# Editing an antibody Fv against ribosomal protein L37AE/L43A

The target is ribosomal protein L37AE/L43A from Hyphomicrobiales, or possibly one domain of it: MNADDTITCPRCRQGLVIPVKVKRTGEVIYLCEECEAVWFSPDTIDYATFNYFNLYMERLGLPDSWAELERIQR

The starting Fv, with its heavy chain (HC) and light chain (LC) each numbered sequentially: VH: EVQLVESGGGLVQPGGSLRLSCAASGFNMIYVIIHWVRQAPGKGLEWIGEIDPYNSFPNVHEKFKDRFTISVDKAKNSAYLQMNSLRAEDTAVYYCTRWDFEQGIPPPFDVWGQGTLVTVSS VL: DIQLTQSPSSLSASVGDRVTITCRASESVSVGGLNLLQWYQQKPGKAPKLLIYAASNLQSGVPSRFSGSGSGTDFTLTISSLQPEDFATYYCQQIYYPLTFGQGTKLEIK

Folding the sequences together gives this model.
């Protein structure tokens, strides 16, 4: 994806929510660049419907690092 | 035991300032969102705002943003509501409460403090 | 801001009655199949107590006589057989930004 597919984060109102792929699982997630709120479907991206990136990555047994992620290019 | 305890309420003159504290015990505040809610005597509940201690980004309702600020001290496991330019209509019981995302999505306000009374009077 | 209007604003009922309280939102409070609406009970001098979250899920420790239903803009809290301890004020709440509460429904003994 490119910048045209991004939205202003409804949680922090500061960053952009971008689609990224978790390299090891292939799962696409929607992640804020500033507050690291994460959503698992574009349909659910809203103020109160987020999760935390570090908790999600911890459950996968992965570091909570952007090195584990791949930006989606289209 | 999961607890929130508000403090810092009291009597203050119009135009004055007051800082409320919300101390958490039994959980680490970094894993929740702390919200402030007030209730004027005999009235309903009014949301003021919140802070996400994970990223330290507050969200304060537009009605209050020029007079109230919300902050967090992670080391003290506490959140704060700074109230300036107080008016008679700010007289209320002030509660802190939390969203705990381990409980589910969307998160409810599952734990509330007992509240602290602020009285703005000459 | 999304307004929540509760009906009725107050009511009197007897122990054993079935009570229905409604909450109508000025805009949908559903996103991605999730209902962003909660119900709270408040007694005088006490903090609110969570009853129902996400429209229909009963909070742990809340008696099964309480139930919630609805979606979109129209939601209902039901008490199937009213007990003496249920006389209180009830609030609905939505969590789109900014968060708002209904005006409350005061339930009194008849």

Every structure and binding outcome here is computed rather than measured.

## The heavy chain near target F50 and R11

What comes of editing HC F to L at position 101? This CDR-H3 phenylalanine rests against target F50. Predicted binding is improved, and the candidate becomes the template, the design on which further edits are made. Leucine keeps that contact, adds target Y52 and forms a backbone hydrogen bond to target N51, while HC Y31 reaches target L55. A smaller, more flexible side chain may settle more easily among these rings.

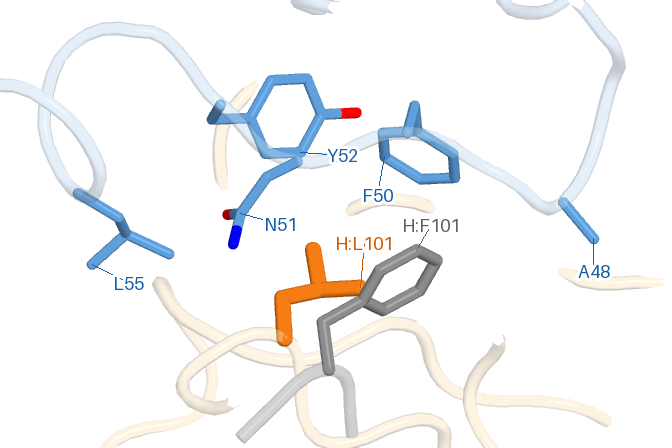
HC F to L at position 101 is shown by target F50, N51 and Y52, with the old side chain gray, the new one orange and target residues blue. In every panel, a dashed line is a polar contact in that particular model; only those that persist from model to model count as bonds in the text.

How does HC E to Y at position 50 fare? The glutamate, in CDR-H2, forms a salt bridge with target R11 and both touches and hydrogen-bonds to target Y47. Predicted affinity falls sharply, so the template stands. No reliable pose emerges, leaving the new contacts unknown. A bulky, neutral ring is probably a poor substitute for the arginine's charge partner.

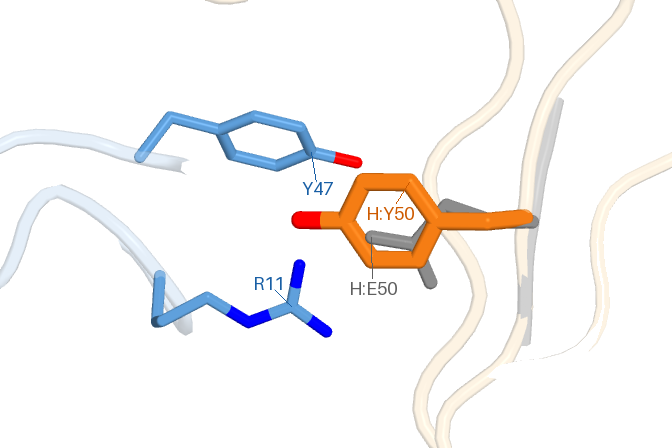
HC E to Y at position 50 is laid onto the earlier design's pose, beside target R11 and Y47.

## The loops around target D46 to T49

What if HC G to Y at position 104 accompanies LC I to F at position 95? The glycine has no stable target contact, and the CDR-L3 isoleucine lies against target A48. The pair is predicted to be harmful and is dropped. Phenylalanine still meets target A48, while tyrosine finds no lasting partner. Polar contacts appear with target R13 and N54, but HC W99 leaves target Y47 and HC L101 loses its bond to target N51. Extra bulk at either site may displace CDR-H3.

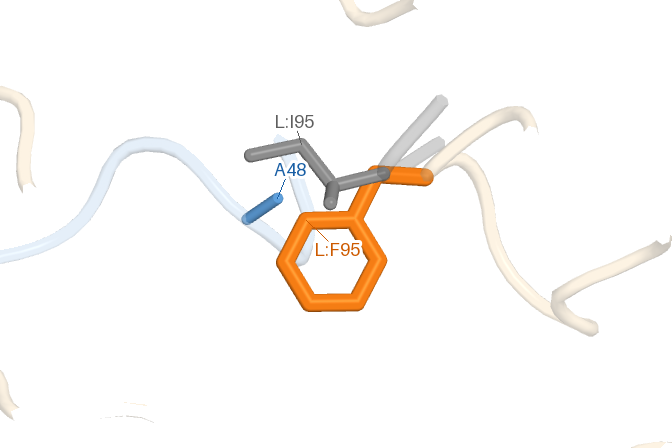
LC I to F at position 95 appears next to target A48.

What follows from HC I to V at position 105 with LC Y to F at position 97? In this template the isoleucine has no consistent partner, and the tyrosine packs against target R13 and Y47. The candidate is predicted to bind better and takes over as the template. Valine meets target T49, phenylalanine keeps both of the tyrosine's contacts, and HC N59 gains target Y47. The shorter valine may fit more snugly, though this candidate cannot separate the edits.

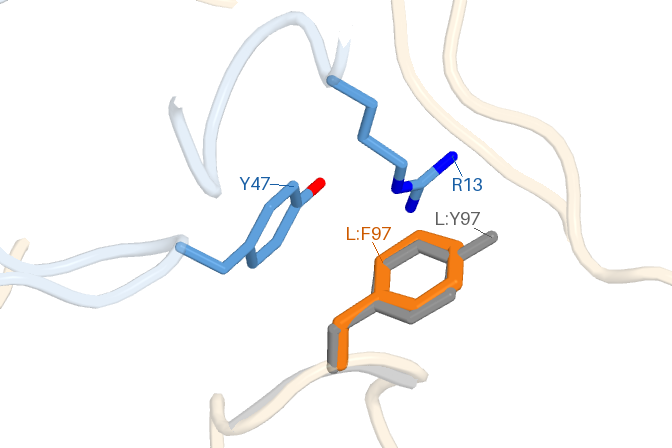
LC Y to F at position 97 is drawn with target R13 and Y47.

How do LC I to L at position 95 and LC Y to R at position 96 act together? The old residues touch target A48 and D46, respectively. Predicted affinity rises, and both edits are kept. Arginine lies against target D46 and forms a salt bridge with it, leucine only grazes target Y47 and A48, and HC L101 loses its bond to target N51. The new charge pair is a plausible cause, but neither edit is tested alone.

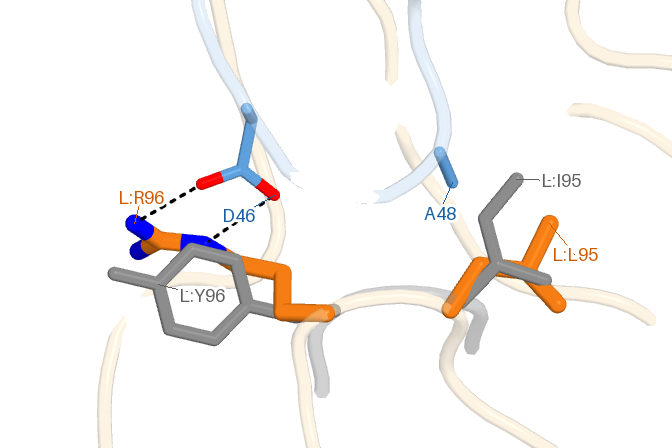
LC I to L at position 95 and Y to R at position 96 are shown with target D46 and A48.

What is the effect of LC L to Y at position 36? This CDR-L1 leucine sits against target T49. The candidate is expected to be a weaker binder and is set aside. Tyrosine touches both target A48 and T49, but the hydrogen bond between the backbones of LC G32 and target D43 disappears. Making room for the ring may pull the loop out of place.

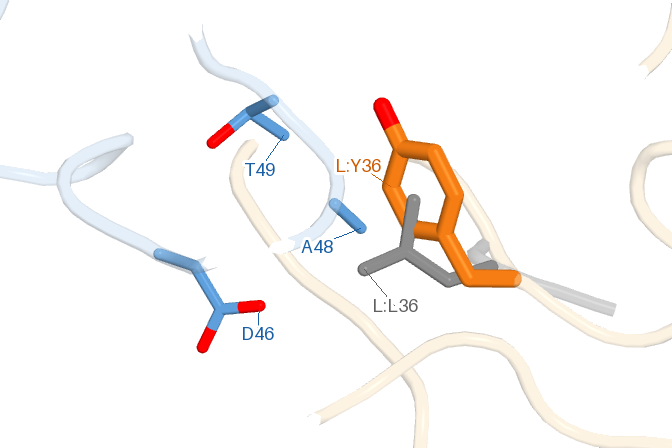
LC L to Y at position 36 is seen near target D46, A48 and T49.

## CDR-L3 beside target R13 and Y47

What happens with LC F to V at position 97? The ring contacts target R13 and Y47. Predicted binding is greatly reduced, and phenylalanine stays. Valine reaches only target Y47, and although HC H35 gains contacts with that tyrosine, HC N59 loses its hydrogen bond to the backbone of target R11. Valine seems too short to span both of the ring's partners.

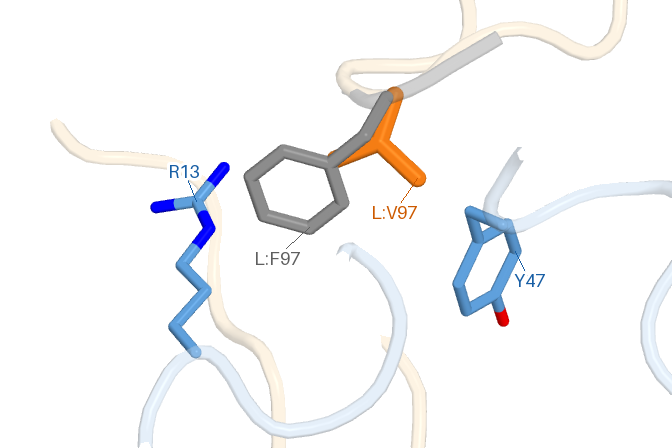
LC F to V at position 97 appears with target R13 and Y47.

And LC F to W at position 97, where the phenylalanine meets target R13 and Y47? Predicted binding is essentially unchanged, so the template remains. Tryptophan touches the same residues, suggesting that a larger ring fits but has little to add.

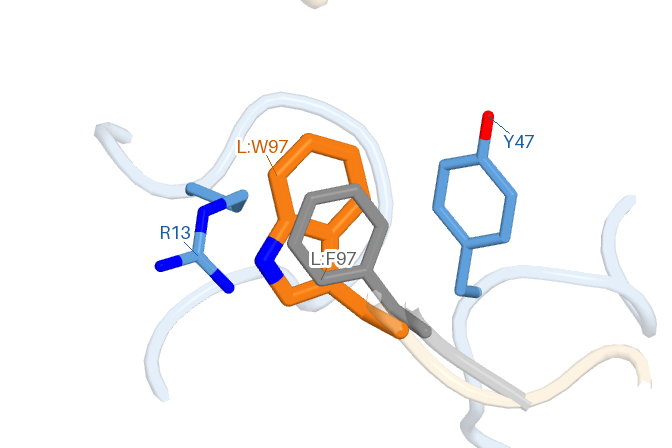
LC F to W at position 97 is drawn beside target R13 and Y47.

What about LC F to Y at position 97, which returns the starting residue to this contact with target R13 and Y47? The edit is predicted to be harmless, but brings no clear gain and is not kept. Tyrosine preserves the packing and adds a hydrogen bond to target R13, which may merely replace one with water. The tie hints that HC V105 supplies the gain seen when it arrives with LC F97, though the template has changed since.

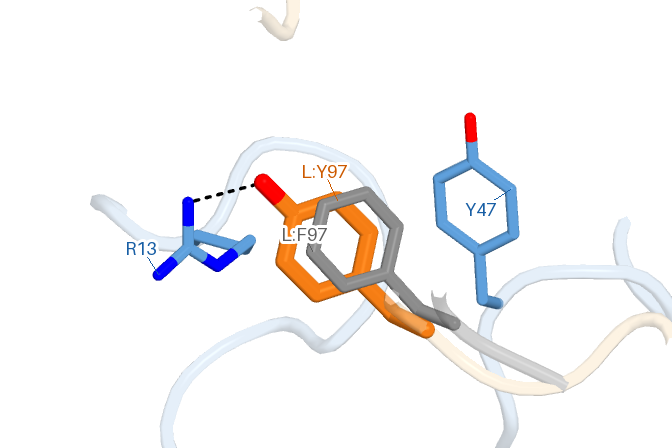
Target R13 and Y47 are shown with LC F to Y at position 97.

Where does HC E to S at position 102 lead when paired with LC F to I at position 97? The glutamate has no stable target contact, while the ring lies against target R13 and Y47. This candidate is predicted to bind worse, and neither edit stays. Serine only brushes target L55 and R59, and isoleucine keeps target Y47 but misses R13. That echoes valine and suggests the value of a flat ring against the arginine, although serine may share the blame.

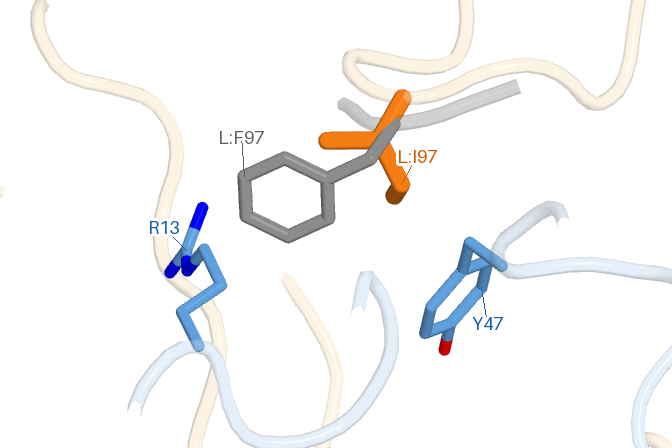
LC F to I at position 97 is pictured by target R13 and Y47.

## CDR-H2 and the CDR3 loops

What results from HC E to L at position 50 plus HC L to F at position 101? The glutamate bonds to target R11 and Y47, and the leucine touches target F50 and Y52. Predicted affinity falls steeply, leaving the template as it is. HC F101 keeps both contacts, but HC L50 merely rests on target Y47, with no salt bridge or hydrogen bond. Other HC contacts with target Y52, N54 and L55 also go. Losing the charge is probably costly, and undoing the earlier edit at HC position 101 may add to it.

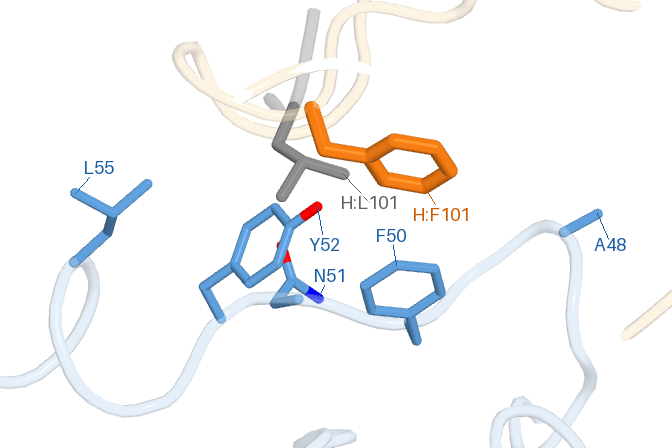
HC L to F at position 101 is shown among target F50, N51 and Y52.

What does HC P to Y at position 108 do? This CDR-H3 proline makes no lasting contact with the target. The edit is predicted to be helpful and joins the template. Tyrosine makes no such contact either, though HC V105 now settles on target T49 and HC Y54 leaves target Y52. The contacts do not clearly explain the gain, which may come from a change in loop shape.

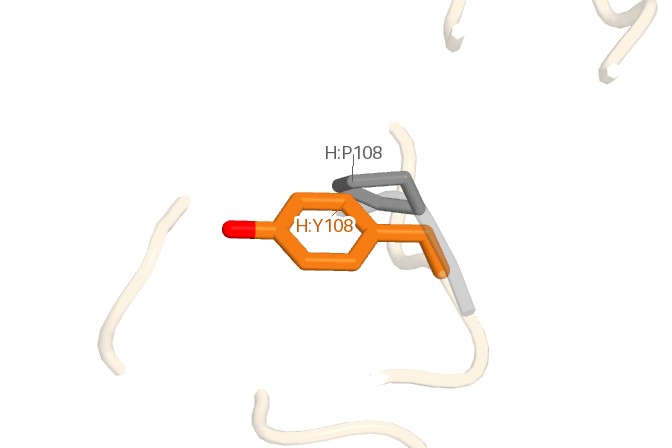
HC P to Y at position 108 is shown with no target residue close enough to draw.

How does LC F to W at position 97 combine with LC L to V at position 99? Both old residues touch target Y47, and the ring also meets target R13. Predicted binding is about the same, and the template is retained. Tryptophan holds the ring's contacts, whereas valine scarcely reaches target Y47. Gains elsewhere, including a salt bridge from HC D52 to target R11, may offset the looser packing.

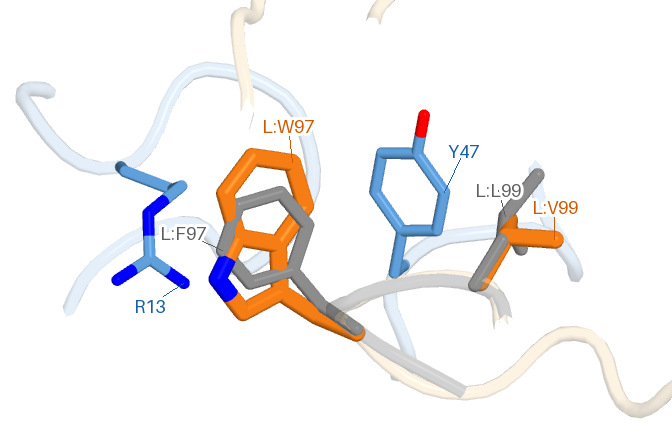
LC F to W at position 97 and L to V at position 99 appear with target R13 and Y47.

## CDR-H2 near target R11, C12 and Y52

What of HC Y to W at position 54, HC F to Y at position 57 and LC F to S at position 97 together? HC Y54 skims target N54 and D64, HC F57 rests on target C12, and LC F97 meets target R13 and Y47. Predicted binding is reduced, and the edits are discarded. Tryptophan grazes target N54, and the new tyrosine hydrogen-bonds to target Q14 and the backbone of target C12. Serine loses target R13, while HC N59 trades its bond to target R11 for one to Y47. Removing the LC ring may outweigh the new bonds, though its share is not isolated.

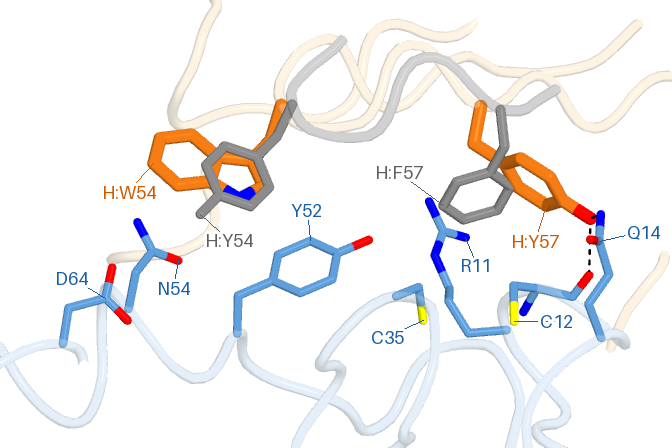
HC Y to W at position 54 and F to Y at position 57 are drawn with target C12, Q14, N54 and D64.

How does the interface respond to HC E to F at position 50? The glutamate pairs with target R11 and hydrogen-bonds to target Y47. A much weaker binder is expected, so the edit is rejected. The pose shifts, and phenylalanine touches only target Y47. HC D52 leaves target Y52 to bond with R11 and Y47, and HC N55 releases the backbone of target C35. The aspartate appears to take over the glutamate's role at the expense of its own.

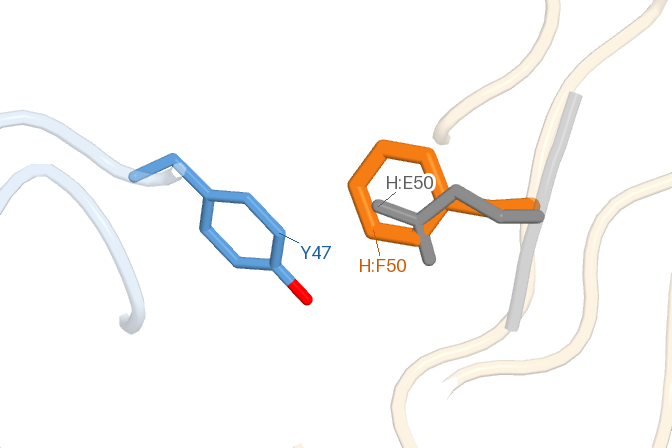
HC E to F at position 50 is shown by target Y47, with the old binder laid onto the new pose.

What do HC D to W at position 52 and HC F to L at position 57 bring? The aspartate touches and hydrogen-bonds to target Y52, and the phenylalanine lies on target C12. Predicted affinity holds roughly level, and the template stays. Tryptophan spreads over target R11, C35, F50 and Y52, but leucine makes only glancing contacts and HC N55 loses its bond to target C35. Broader packing may balance the lost hydrogen bonds.

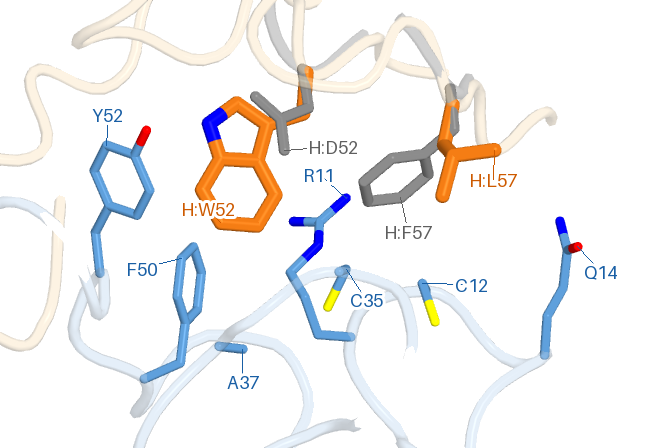
HC D to W at position 52 and F to L at position 57 appear among target R11, C12, C35, F50 and Y52.

## The loops near target T44 and N54

What happens when HC I to K at position 30, HC P to S at position 53 and LC L to Y at position 34 come together? Neither HC residue has a stable target contact, and the CDR-L1 leucine just brushes target T49. Predicted binding is improved, and this candidate becomes the template. Tyrosine packs against target T44 and T49, lysine grazes target N54, and serine has no steady partner. HC Y31 and Y54 gain hydrogen bonds to target E58 and N54, respectively, while HC E50 loses its packing against target Y47. Fuller LC packing and repositioned HC loops may both contribute.

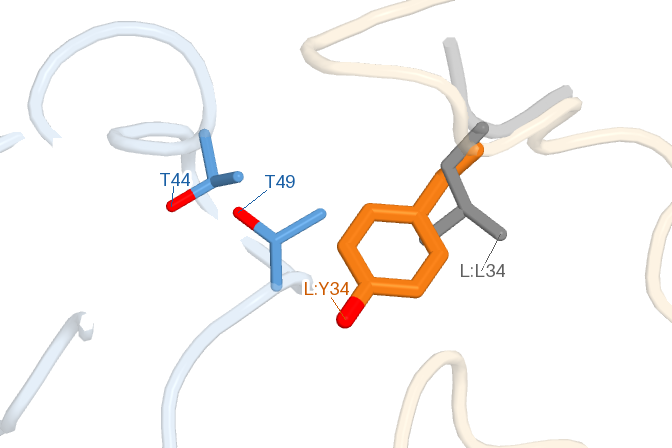
LC L to Y at position 34 is shown with target T44 and T49.

## The whole interface

That candidate is the best overall, with a confidently modelled interface and far better predicted binding than the start. It carries the new residues HC K30, S53, L101, V105 and Y108, and LC Y34, L95, R96 and F97.

Its sequence: VH: EVQLVESGGGLVQPGGSLRLSCAASGFNMKYVIIHWVRQAPGKGLEWIGEIDSYNSFPNVHEKFKDRFTISVDKAKNSAYLQMNSLRAEDTAVYYCTRWDLEQGVPPYFDVWGQGTLVTVSS VL: DIQLTQSPSSLSASVGDRVTITCRASESVSVGGYNLLQWYQQKPGKAPKLLIYAASNLQSGVPSRFSGSGSGTDFTLTISSLQPEDFATYYCQQLRFPLTFGQGTKLEIK

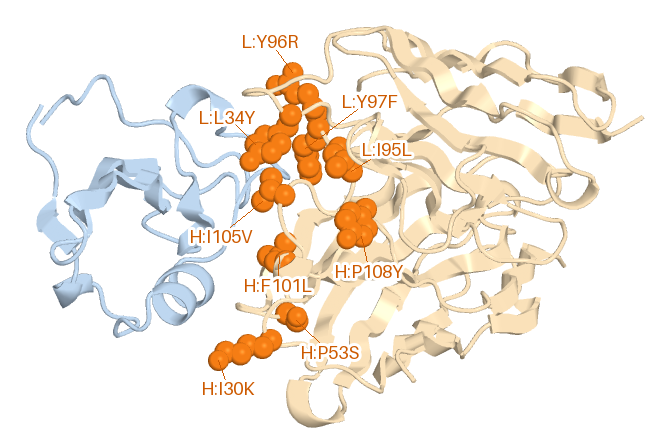
The final complex shows the target in pale blue and the binder in pale orange, with side chains that differ from the start as orange spheres.

The predictions favor a binder anchored around target R11, R13 and Y47. HC position 50 calls for glutamate, which bonds to both target R11 and Y47. LC position 97 calls for an aromatic ring spanning target R13 and Y47, with F, Y and W about equal. HC N59, HC W99 and LC L99 support this patch.

Nearby, the predictions prefer leucine to phenylalanine at HC position 101, against target F50 and Y52, and tyrosine to proline at HC position 108, apparently for indirect reasons. With less certainty, because they arrive alongside other edits, they favor LC R96 opposite target D46, a compact HC V105 on target T49, and an aromatic LC Y34 over target T44 and T49.

They argue against hydrophobic or aromatic residues at HC position 50, small or aliphatic ones at LC position 97, tyrosine at LC position 36, and added bulk at HC position 104 and LC position 95 together. New contacts do not reliably raise predicted affinity when existing ones are given up to make them.